# Side-chain requirements of an antibody Fv against a YdhG-like protein

A surface that mixes exposed aromatic rings with acidic and basic side chains sets a binder a double problem: it must cover the nonpolar groups without stranding the polar ones away from water. The target, a bacterial YdhG-like domain-containing protein, presents such a site across helices, strands and loops.

Target sequence: MATTDKATKEQQAVVDKIDSMPEPYRSIGRRLHEAILSAGPKLKPRLWYGMPGYATGRSTPVIVFFRLDDELMTFGLTEKAQVQRDPAATDALLPCAWYLNEFDEATAVRVGEIVRSAFGE

Starting Fv: VH: QVQLVQSGAEVKKPGSSVKVSCKASGYTFTSADIEWVRQAPGQGLEWMGIILVSSGETDYNQRFKGRVTITADESTSTAYMELSSLRSEDTAVYYCARLDIMETNVADLWGQGTLVTVSS VL: DIVMTQTPLSLSVTPGQPASISCRSSQSDPLIQLLSTYHWYLQKPGQSPQLLIYEIYKRFSGVPDRFSGSGSGTDFTLKISRVEAEDVGVYYCMQRYLGSATFGQGTKLEIK

In silico complex, binder last:
Amino acid sequence: MATTDKATKEQQAVVDKIDSMPEPYRSIGRRLHEAILSAGPKLKPRLWYGMPGYATGRSTPVIVFFRLDDELMTFGLTEKAQVQRDPAATDALLPCAWYLNEFDEATAVRVGEIVRSAFGE
Amino acid sequence: QVQLVQSGAEVKKPGSSVKVSCKASGYTFTSADIEWVRQAPGQGLEWMGIILVSSGETDYNQRFKGRVTITADESTSTAYMELSSLRSEDTAVYYCARLDIMETNVADLWGQGTLVTVSS
Amino acid sequence: DIVMTQTPLSLSVTPGQPASISCRSSQSDPLIQLLSTYHWYLQKPGQSPQLLIYEIYKRFSGVPDRFSGSGSGTDFTLKISRVEAEDVGVYYCMQRYLGSATFGQGTKLEIK
Repeated sequence: MATTDKATKEQQAVVDKIDSMPEPYRSIGRRLHEAILSAGPKLKPRLWYGMPGYATGRSTPVIVFFRLDDELMTFGLTEKAQVQRDPAATDALLPCAWYLNEFDEATAVRVGEIVRSAFGE
Repeated sequence: QVQLVQSGAEVKKPGSSVKVSCKASGYTFTSADIEWVRQAPGQGLEWMGIILVSSGETDYNQRFKGRVTITADESTSTAYMELSSLRSEDTAVYYCARLDIMETNVADLWGQGTLVTVSS
Repeated sequence: DIVMTQTPLSLSVTPGQPASISCRSSQSDPLIQLLSTYHWYLQKPGQSPQLLIYEIYKRFSGVPDRFSGSGSGTDFTLKISRVEAEDVGVYYCMQRYLGSATFGQGTKLEIK
């Protein structure tokens, strides 16, 4: 209990930030949050430069984040993520950010895959 | 009253360090972040760095090359900026500013400024 | 490095007339541009800076509606529809990328 008091406050701050968003982005943000934590149950949510952010510990770098700018939601990986290059790719690009305007089950599955890969799972 | 109150003016010699305090009142200290901005005489604003008060994470302007350290003390609601290896060009007014991370996510409350003069 | 370039650097305006200040970001990296936000500050004589406009067009609480912001891409504009004596000071644009901030060099507004 005592060791998670700050972690609980940090998680609540992320939930409060998501709840401040207008619909439909509040609902999308809640589903993103759930999908991220389902993919990495040990991940610790916290606000990171005002954005929902996720890391392996309270003091480790944020790896995954999302943000809403007006009507544009961005789901992204920081430079600290383990970004996997497509084995078939012939270019030097590494995927690190995606726009969202809706959230379906296929999106939840892919978010889960991205998150597990970003944390080296 | 919501405010940031900084420590008083300082005169320093080259090669020394200065530590400026910024005491927050009238709001929950951990609900916002604190950044530091300086202004040399007759010049514009220069961002120095930020501390995410709840987590203790910091980010710094690379132009200072590790000379700046920003800390926060929750128990006293006070942030600090320490600048080491002072030079005459570090003479400036140093401001702290609060970022409301739930609304604007930029500096929307500023301290009064602290003049630091570096002279032999 | 990001450089924010303001034009003009000095502006002298008759009371009641409009004023316009432009700001341009030097950035070339599309990801930095995507993740950046843009803002305007006023520093009145002898005072600390104060927030006017955040996220291009959003007026901060207490800022008169004669102040407006606009822009897209790398080009941003602050407009004052009718300048008043209390508007004198130095105006700064600022680009924020994650934690870091870059200020323009400032535009001094005076009443003539």

All complexes described here are computed models, and the binding outcomes are predictions drawn from them, not measurements. Numbering is sequential along each chain; binder residues are marked VH or VL, and unmarked residues belong to the target. Each mutant is compared with the template, the best design so far, which changes only where stated.

## 1. VL G99L

VL G99, in CDR-L3, only grazes Y49. Introducing leucine gives a predicted affinity that is severely compromised. The mutant cannot be placed reliably on the target, so the reason is uncertain: the loop may need glycine's backbone freedom, or lack room for a side chain.

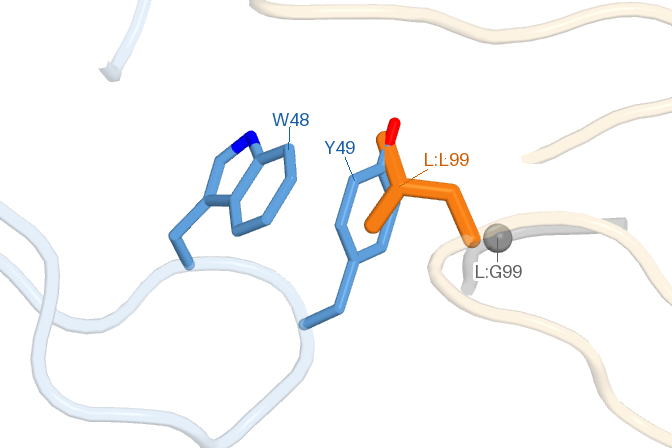
VL G99L laid onto the template's pose near W48 and Y49, with the old side chain gray, the new one orange and target residues blue. Dashes in these pictures mark polar contacts in a single prediction; the text goes by what most predictions agree on, which may be fewer bonds.

## 2. VH D59Y

VH D59, in CDR-H2, also lies at the fringe of Y49. The predicted effect of tyrosine on binding is detrimental. No dependable pose emerges, and the aspartate's faint contact does not explain the loss.

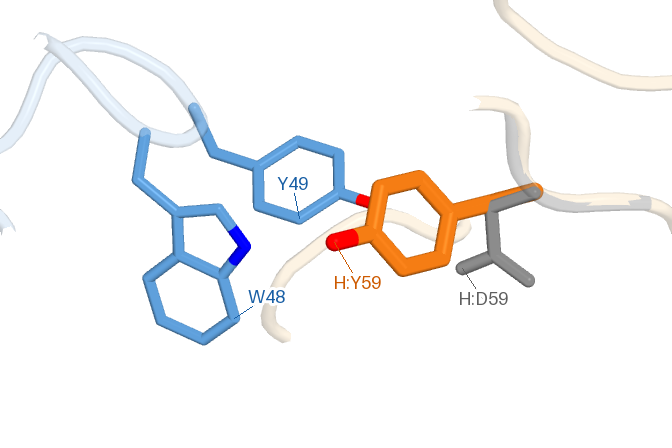
VH D59Y superposed on the template's pose, beside W48 and Y49.

## 3. VH M102E

VH M102, in CDR-H3, rests against the helical residues D16 and K17. Introducing glutamate is expected to lower binding. The mutant's orientation is unresolved, but a carboxylate near D16 may be a poor exchange for methionine's neutral packing in this template.

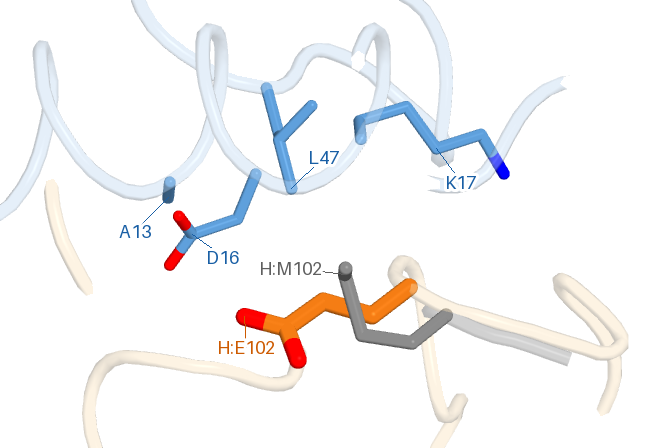
VH M102E with A13, D16, K17 and L47.

## 4. VH S55R and VL L31Y

VH S55, in CDR-H2, scarcely reaches E10 and R46, while VL L31, in CDR-L1, brushes C96. Modelled with arginine and tyrosine in their respective places, the mutant is seemingly a stronger binder and becomes the template.

VH R55 forms a salt bridge with E10, lies along R46 and hydrogen-bonds to the R58 backbone. VL Y31 packs against C96 and bonds to the L77 backbone. Elsewhere, VL L35 gains M51, while VH L52 loses W48 and Y49 and VH E57 loses its salt bridge with R46. Longer reach apparently outweighs these losses and the nearby positive charges of R46 and R58, though neither mutation can be credited alone.

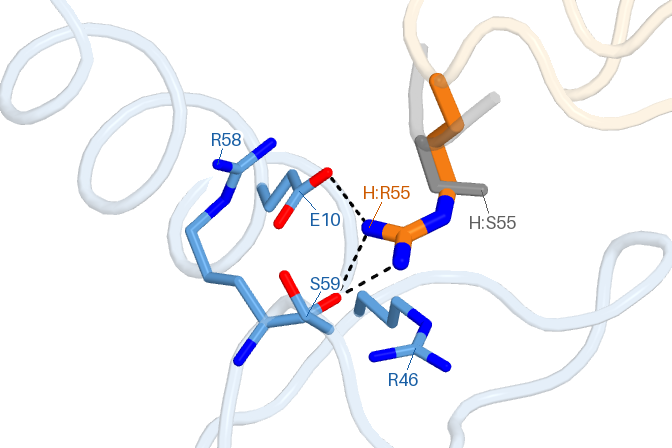
VH S55R among E10, R46, R58 and S59.

## 5. VL L35F

Phenylalanine replaces VL L35, a CDR-L1 residue seated against M51 and F65. The computed hold on the target is looser. The ring keeps F65 but trades M51 for W48, and VL Y31 loses L77 and C96, although VH I101 gains a backbone hydrogen bond to K17. The added bulk may displace CDR-L1.

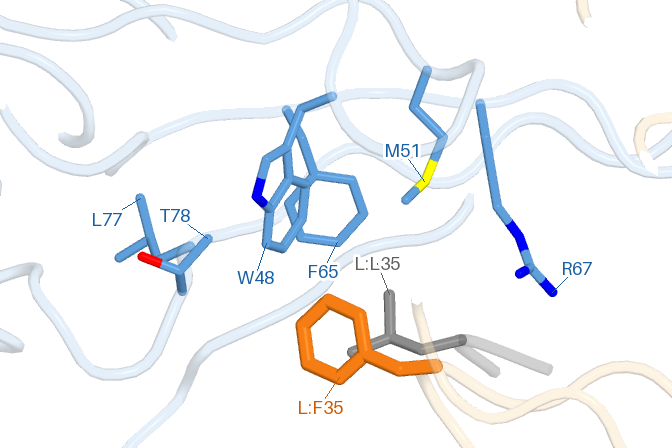
VL L35F with W48, M51, F65 and neighbouring target residues.

## 6. VH N105L

VH N105, in CDR-H3, hydrogen-bonds to the Y49 backbone. With leucine here, predicted engagement is comparable to the template's. Leucine leans on Y49 instead, suggesting that nonpolar contact roughly repays the lost bond.

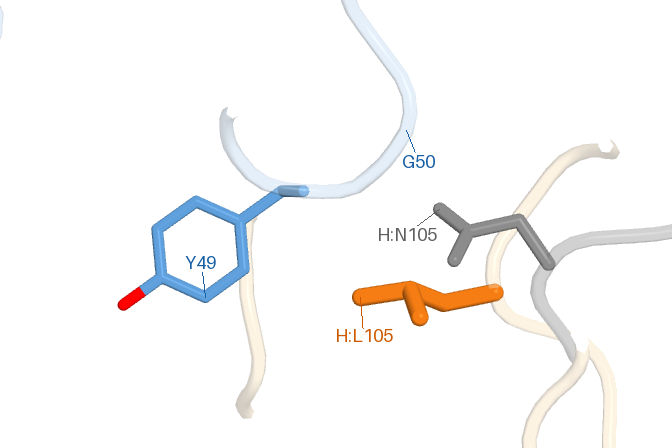
VH N105L beside Y49 and G50.

## 7. VL Y57N

VL Y57, in CDR-L2, both packs against and hydrogen-bonds to D70. Substituting asparagine gives a predicted affinity that is conserved. The shorter residue makes no persistent target contact, so the tyrosine's interaction probably contributes little, perhaps because water serves D70 equally well.

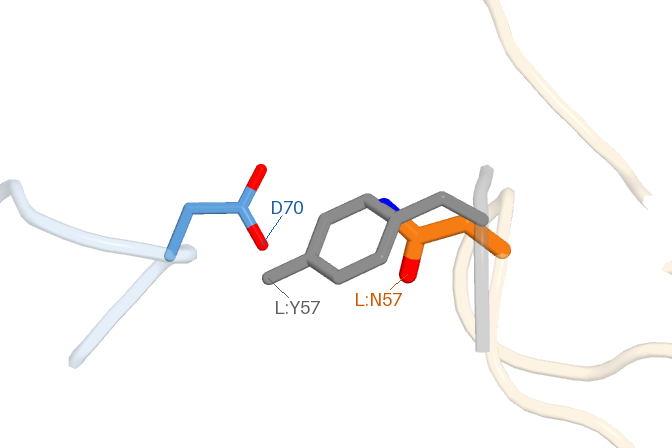
VL Y57N and the target's D70.

## 8. VH I101Q

In the current template, VH I101 of CDR-H3 makes only glancing contact with K17, L47 and G50. The computed effect of glutamine on binding is favorable, and the mutation is carried forward.

VH Q101 fits against L47, Y49 and G50, hydrogen-bonds to the backbones of Y49 and G50, and bonds to K17 through its own backbone. VH M102 also gains L47. A flexible side chain ending in an amide plausibly suits this target loop because it can satisfy exposed peptide groups, which isoleucine's hydrocarbon cannot.

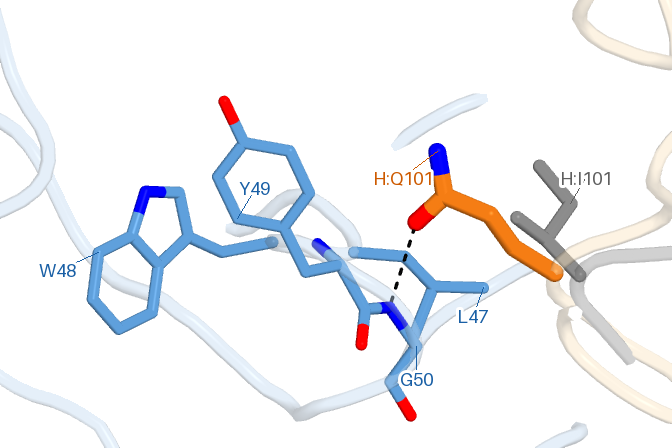
VH I101Q alongside L47, W48, Y49 and G50.

## 9. VL L35W

VL L35 still sits against M51 and F65. Introducing tryptophan is predicted to lower binding. The indole retains both and extends to R67, T74 and G76, the residue's backbone bonds to R67, and VL L34 gains Y99. However, VH Q101 loses its Y49 packing and its bonds to Y49 and G50. As with phenylalanine, a larger residue seems to win local contact at a cost elsewhere.

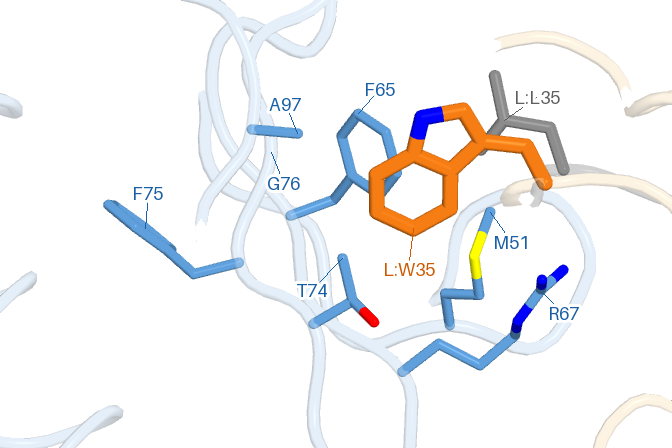
VL L35W with M51, F65, R67, T74 and G76 among the target residues drawn.

## 10. VL L98M

VL L98, in CDR-L3, lies against the aromatic pair W48 and Y49. The modelled methionine mutant appears to be a much weaker binder. It adopts no trustworthy pose; a more flexible, unbranched chain may fail to reproduce leucine's fit against the rings.

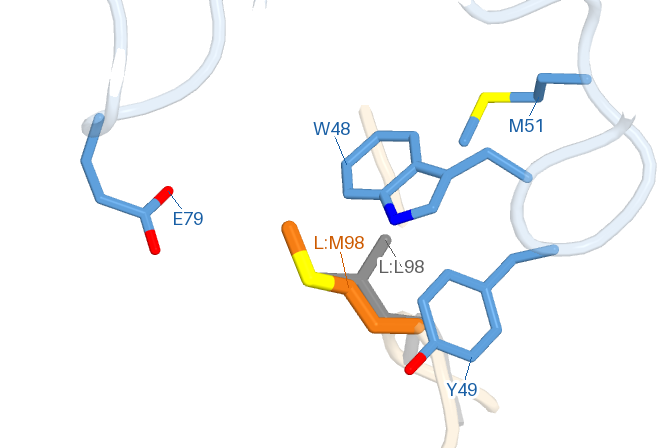
VL L98M near W48, Y49, M51 and E79.

## 11. VH R55Y and VL Y31S

Tyrosine replaces VH R55, which engages E10, R46 and R58, and serine replaces VL Y31, which engages L77 and C96. The predicted hold is far looser. No binding mode can be assigned with confidence. Tyrosine cannot form the salt bridge and serine probably falls short of L77, but their shares of the loss are inseparable.

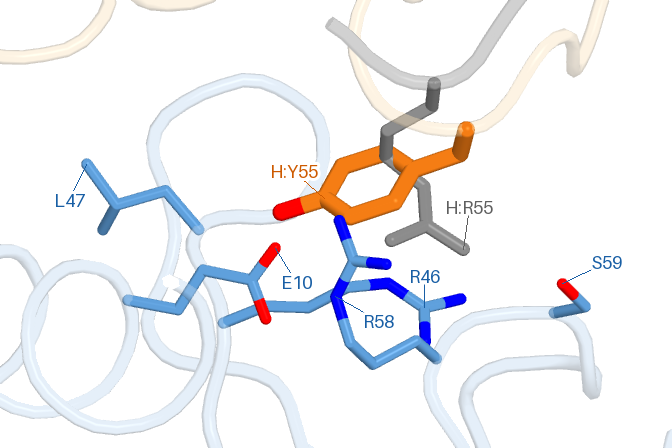
VH R55Y with E10, R46, L47, R58 and S59.

## 12. VL Y31W

Here VL Y31, which bonds to the L77 backbone and touches C96, becomes tryptophan. Computed engagement is about level with the template's. The indole keeps C96 and adds F65 but lacks the L77 bond, so broader packing may offset the missing polar contact.

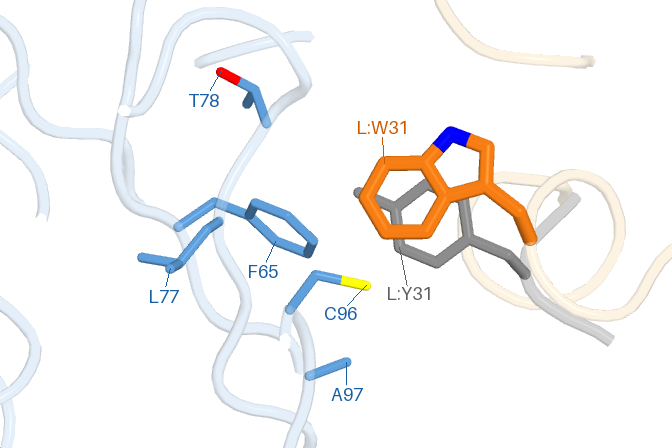
VL Y31W amid F65, L77, T78, C96 and A97.

## 13. VH R55Q and VH N105I

VH R55 pairs with E10, and VH N105 bonds to the Y49 backbone. Introduced together, glutamine and isoleucine give a compromised predicted affinity. VH Q55 keeps R46 but offers E10 only a hydrogen bond and loses R58, while VH I105 rests on Y49. VH Q101 loses its K17 bond and G50 packing, and VH M102 loses L47. Since leucine is tolerated at VH 105, the missing salt bridge is a reasonable suspect, although β-branched isoleucine could also distort CDR-H3.

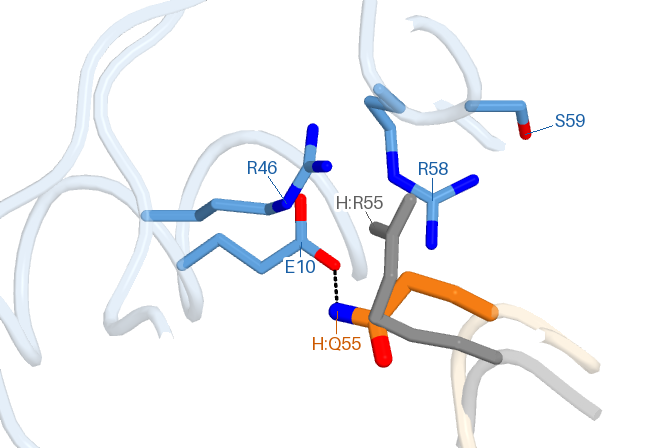
VH R55Q near E10, R46, R58 and S59.

## 14. VL L98I

VL L98, packed against W48 and Y49, is exchanged for its isomer. The predicted effect on binding is strongly detrimental, and no reliable complex results. Together with the methionine mutant, this suggests that the position depends on leucine's particular shape as well as its hydrophobicity.

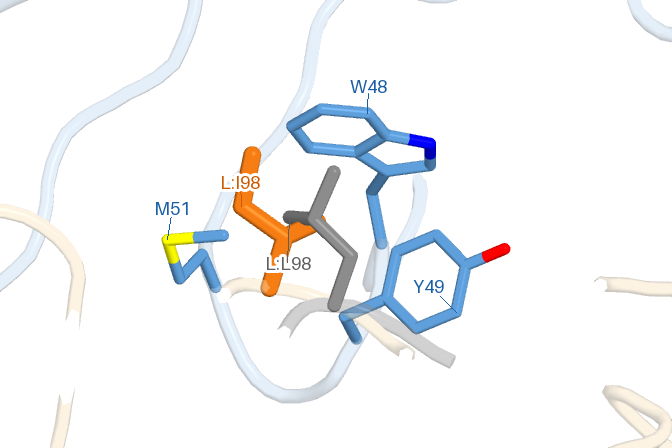
VL L98I beside W48, Y49 and M51.

## 15. VH N105Y

The template retains VH N105 and its bond to the Y49 backbone. Introducing tyrosine is expected to raise binding greatly, and this mutant becomes the template.

The ring covers both Y49 and G50. VH E103 gains a backbone hydrogen bond to K17 and VL K58 a salt bridge with D70. Against this, VL E55 approaches the like-charged D69, and VH Q101 gives up its Y49 contacts and G50 packing. Glycine leaves the target backbone accessible, so a flat ring may lie across it where leucine and isoleucine reach only Y49.

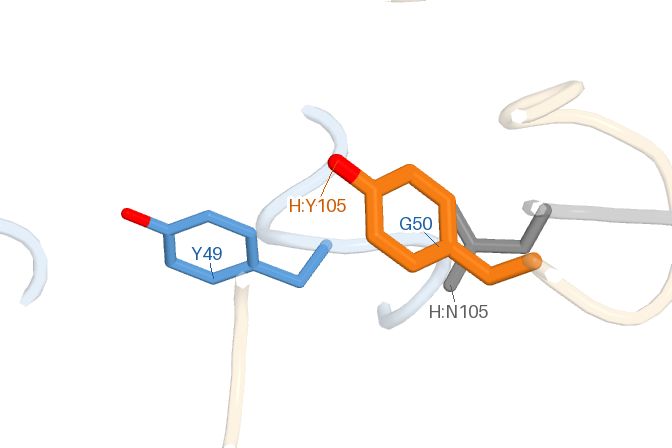
VH N105Y with Y49 and G50.

## 16. VH R55H and VH Y105L

Histidine replaces VH R55, the partner of E10, and leucine replaces VH Y105 over Y49 and G50. In the model, this mutant is seemingly a far weaker binder. VH H55 preserves the R46 and R58 contacts without the salt bridge, and VH L105 touches only Y49. VH Q101 also loses its G50 bond, and VL L35 its contact with W48. Losing the charge and losing the tyrosine ring probably both contribute.

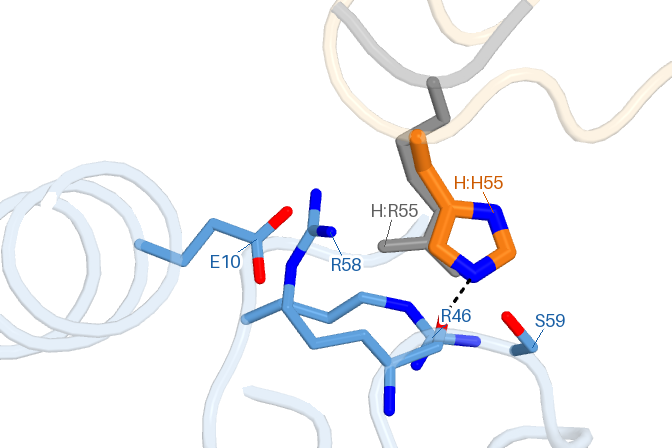
VH R55H among E10, R46, R58 and S59.

## 17. VH M102E and VL T37Q

VH M102, against D16 and K17, becomes glutamate, while VL T37 of CDR-L1, just within reach of R67, becomes glutamine. The computed hold is neither appreciably tighter nor looser. VH E102 only skims A13, K17 and L47, VL Q37 skims R67 and D69, and VH Q101 regains its Y49 contacts. Glutamate alone is unfavorable in the starting design, so either VL Q37 or the altered template may compensate.

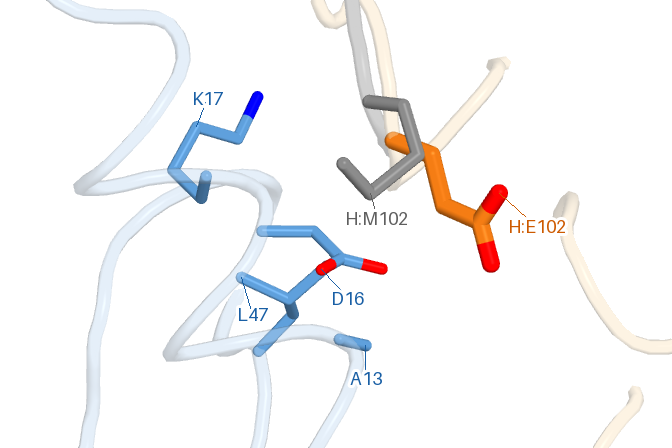
VH M102E shown with A13, D16, K17 and L47.

## The resulting design and what the site favors

The best design is mutant 15, carrying VH S55R, VH I101Q, VH N105Y and VL L31Y. It is predicted to bind far better than the start, with moderate confidence in the modelled interface.

Final Fv: VH: QVQLVQSGAEVKKPGSSVKVSCKASGYTFTSADIEWVRQAPGQGLEWMGIILVSRGETDYNQRFKGRVTITADESTSTAYMELSSLRSEDTAVYYCARLDQMETYVADLWGQGTLVTVSS VL: DIVMTQTPLSLSVTPGQPASISCRSSQSDPYIQLLSTYHWYLQKPGQSPQLLIYEIYKRFSGVPDRFSGSGSGTDFTLKISRVEAEDVGVYYCMQRYLGSATFGQGTKLEIK

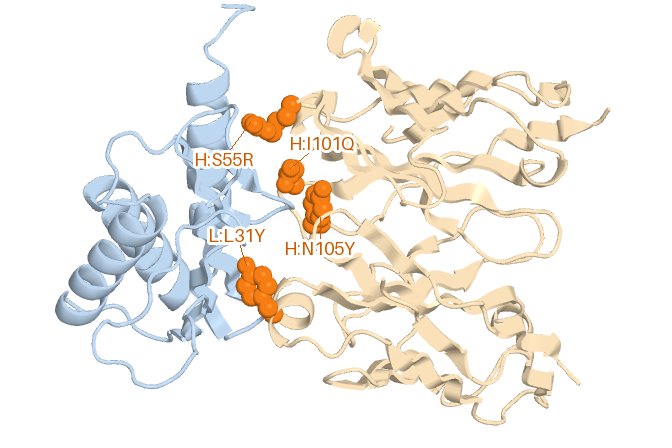
The final complex, with the target pale blue, the binder pale orange and side chains that differ from the start as orange spheres.

The predictions favor an interface centred on W48, Y49 and G50, with leucine at VL 98 against the rings, tyrosine at VH 105 across the loop and glutamine at VH 101 bonding to its backbone. Around this centre they favor arginine at VH 55 reaching E10 and an aromatic residue at VL 31 near C96, although the gain from these two is seen only jointly. VL 35 is better served by leucine against M51 and F65 than by an aromatic ring, whereas VL 57 tolerates losing its contact with D70.

The models disfavor leucine in place of VL G99, tyrosine at VH 59 and even conservative replacements of VL L98, and they show no benefit from glutamate at VH 102. Added bulk appears useful only where it matches the local shape and polarity of the target.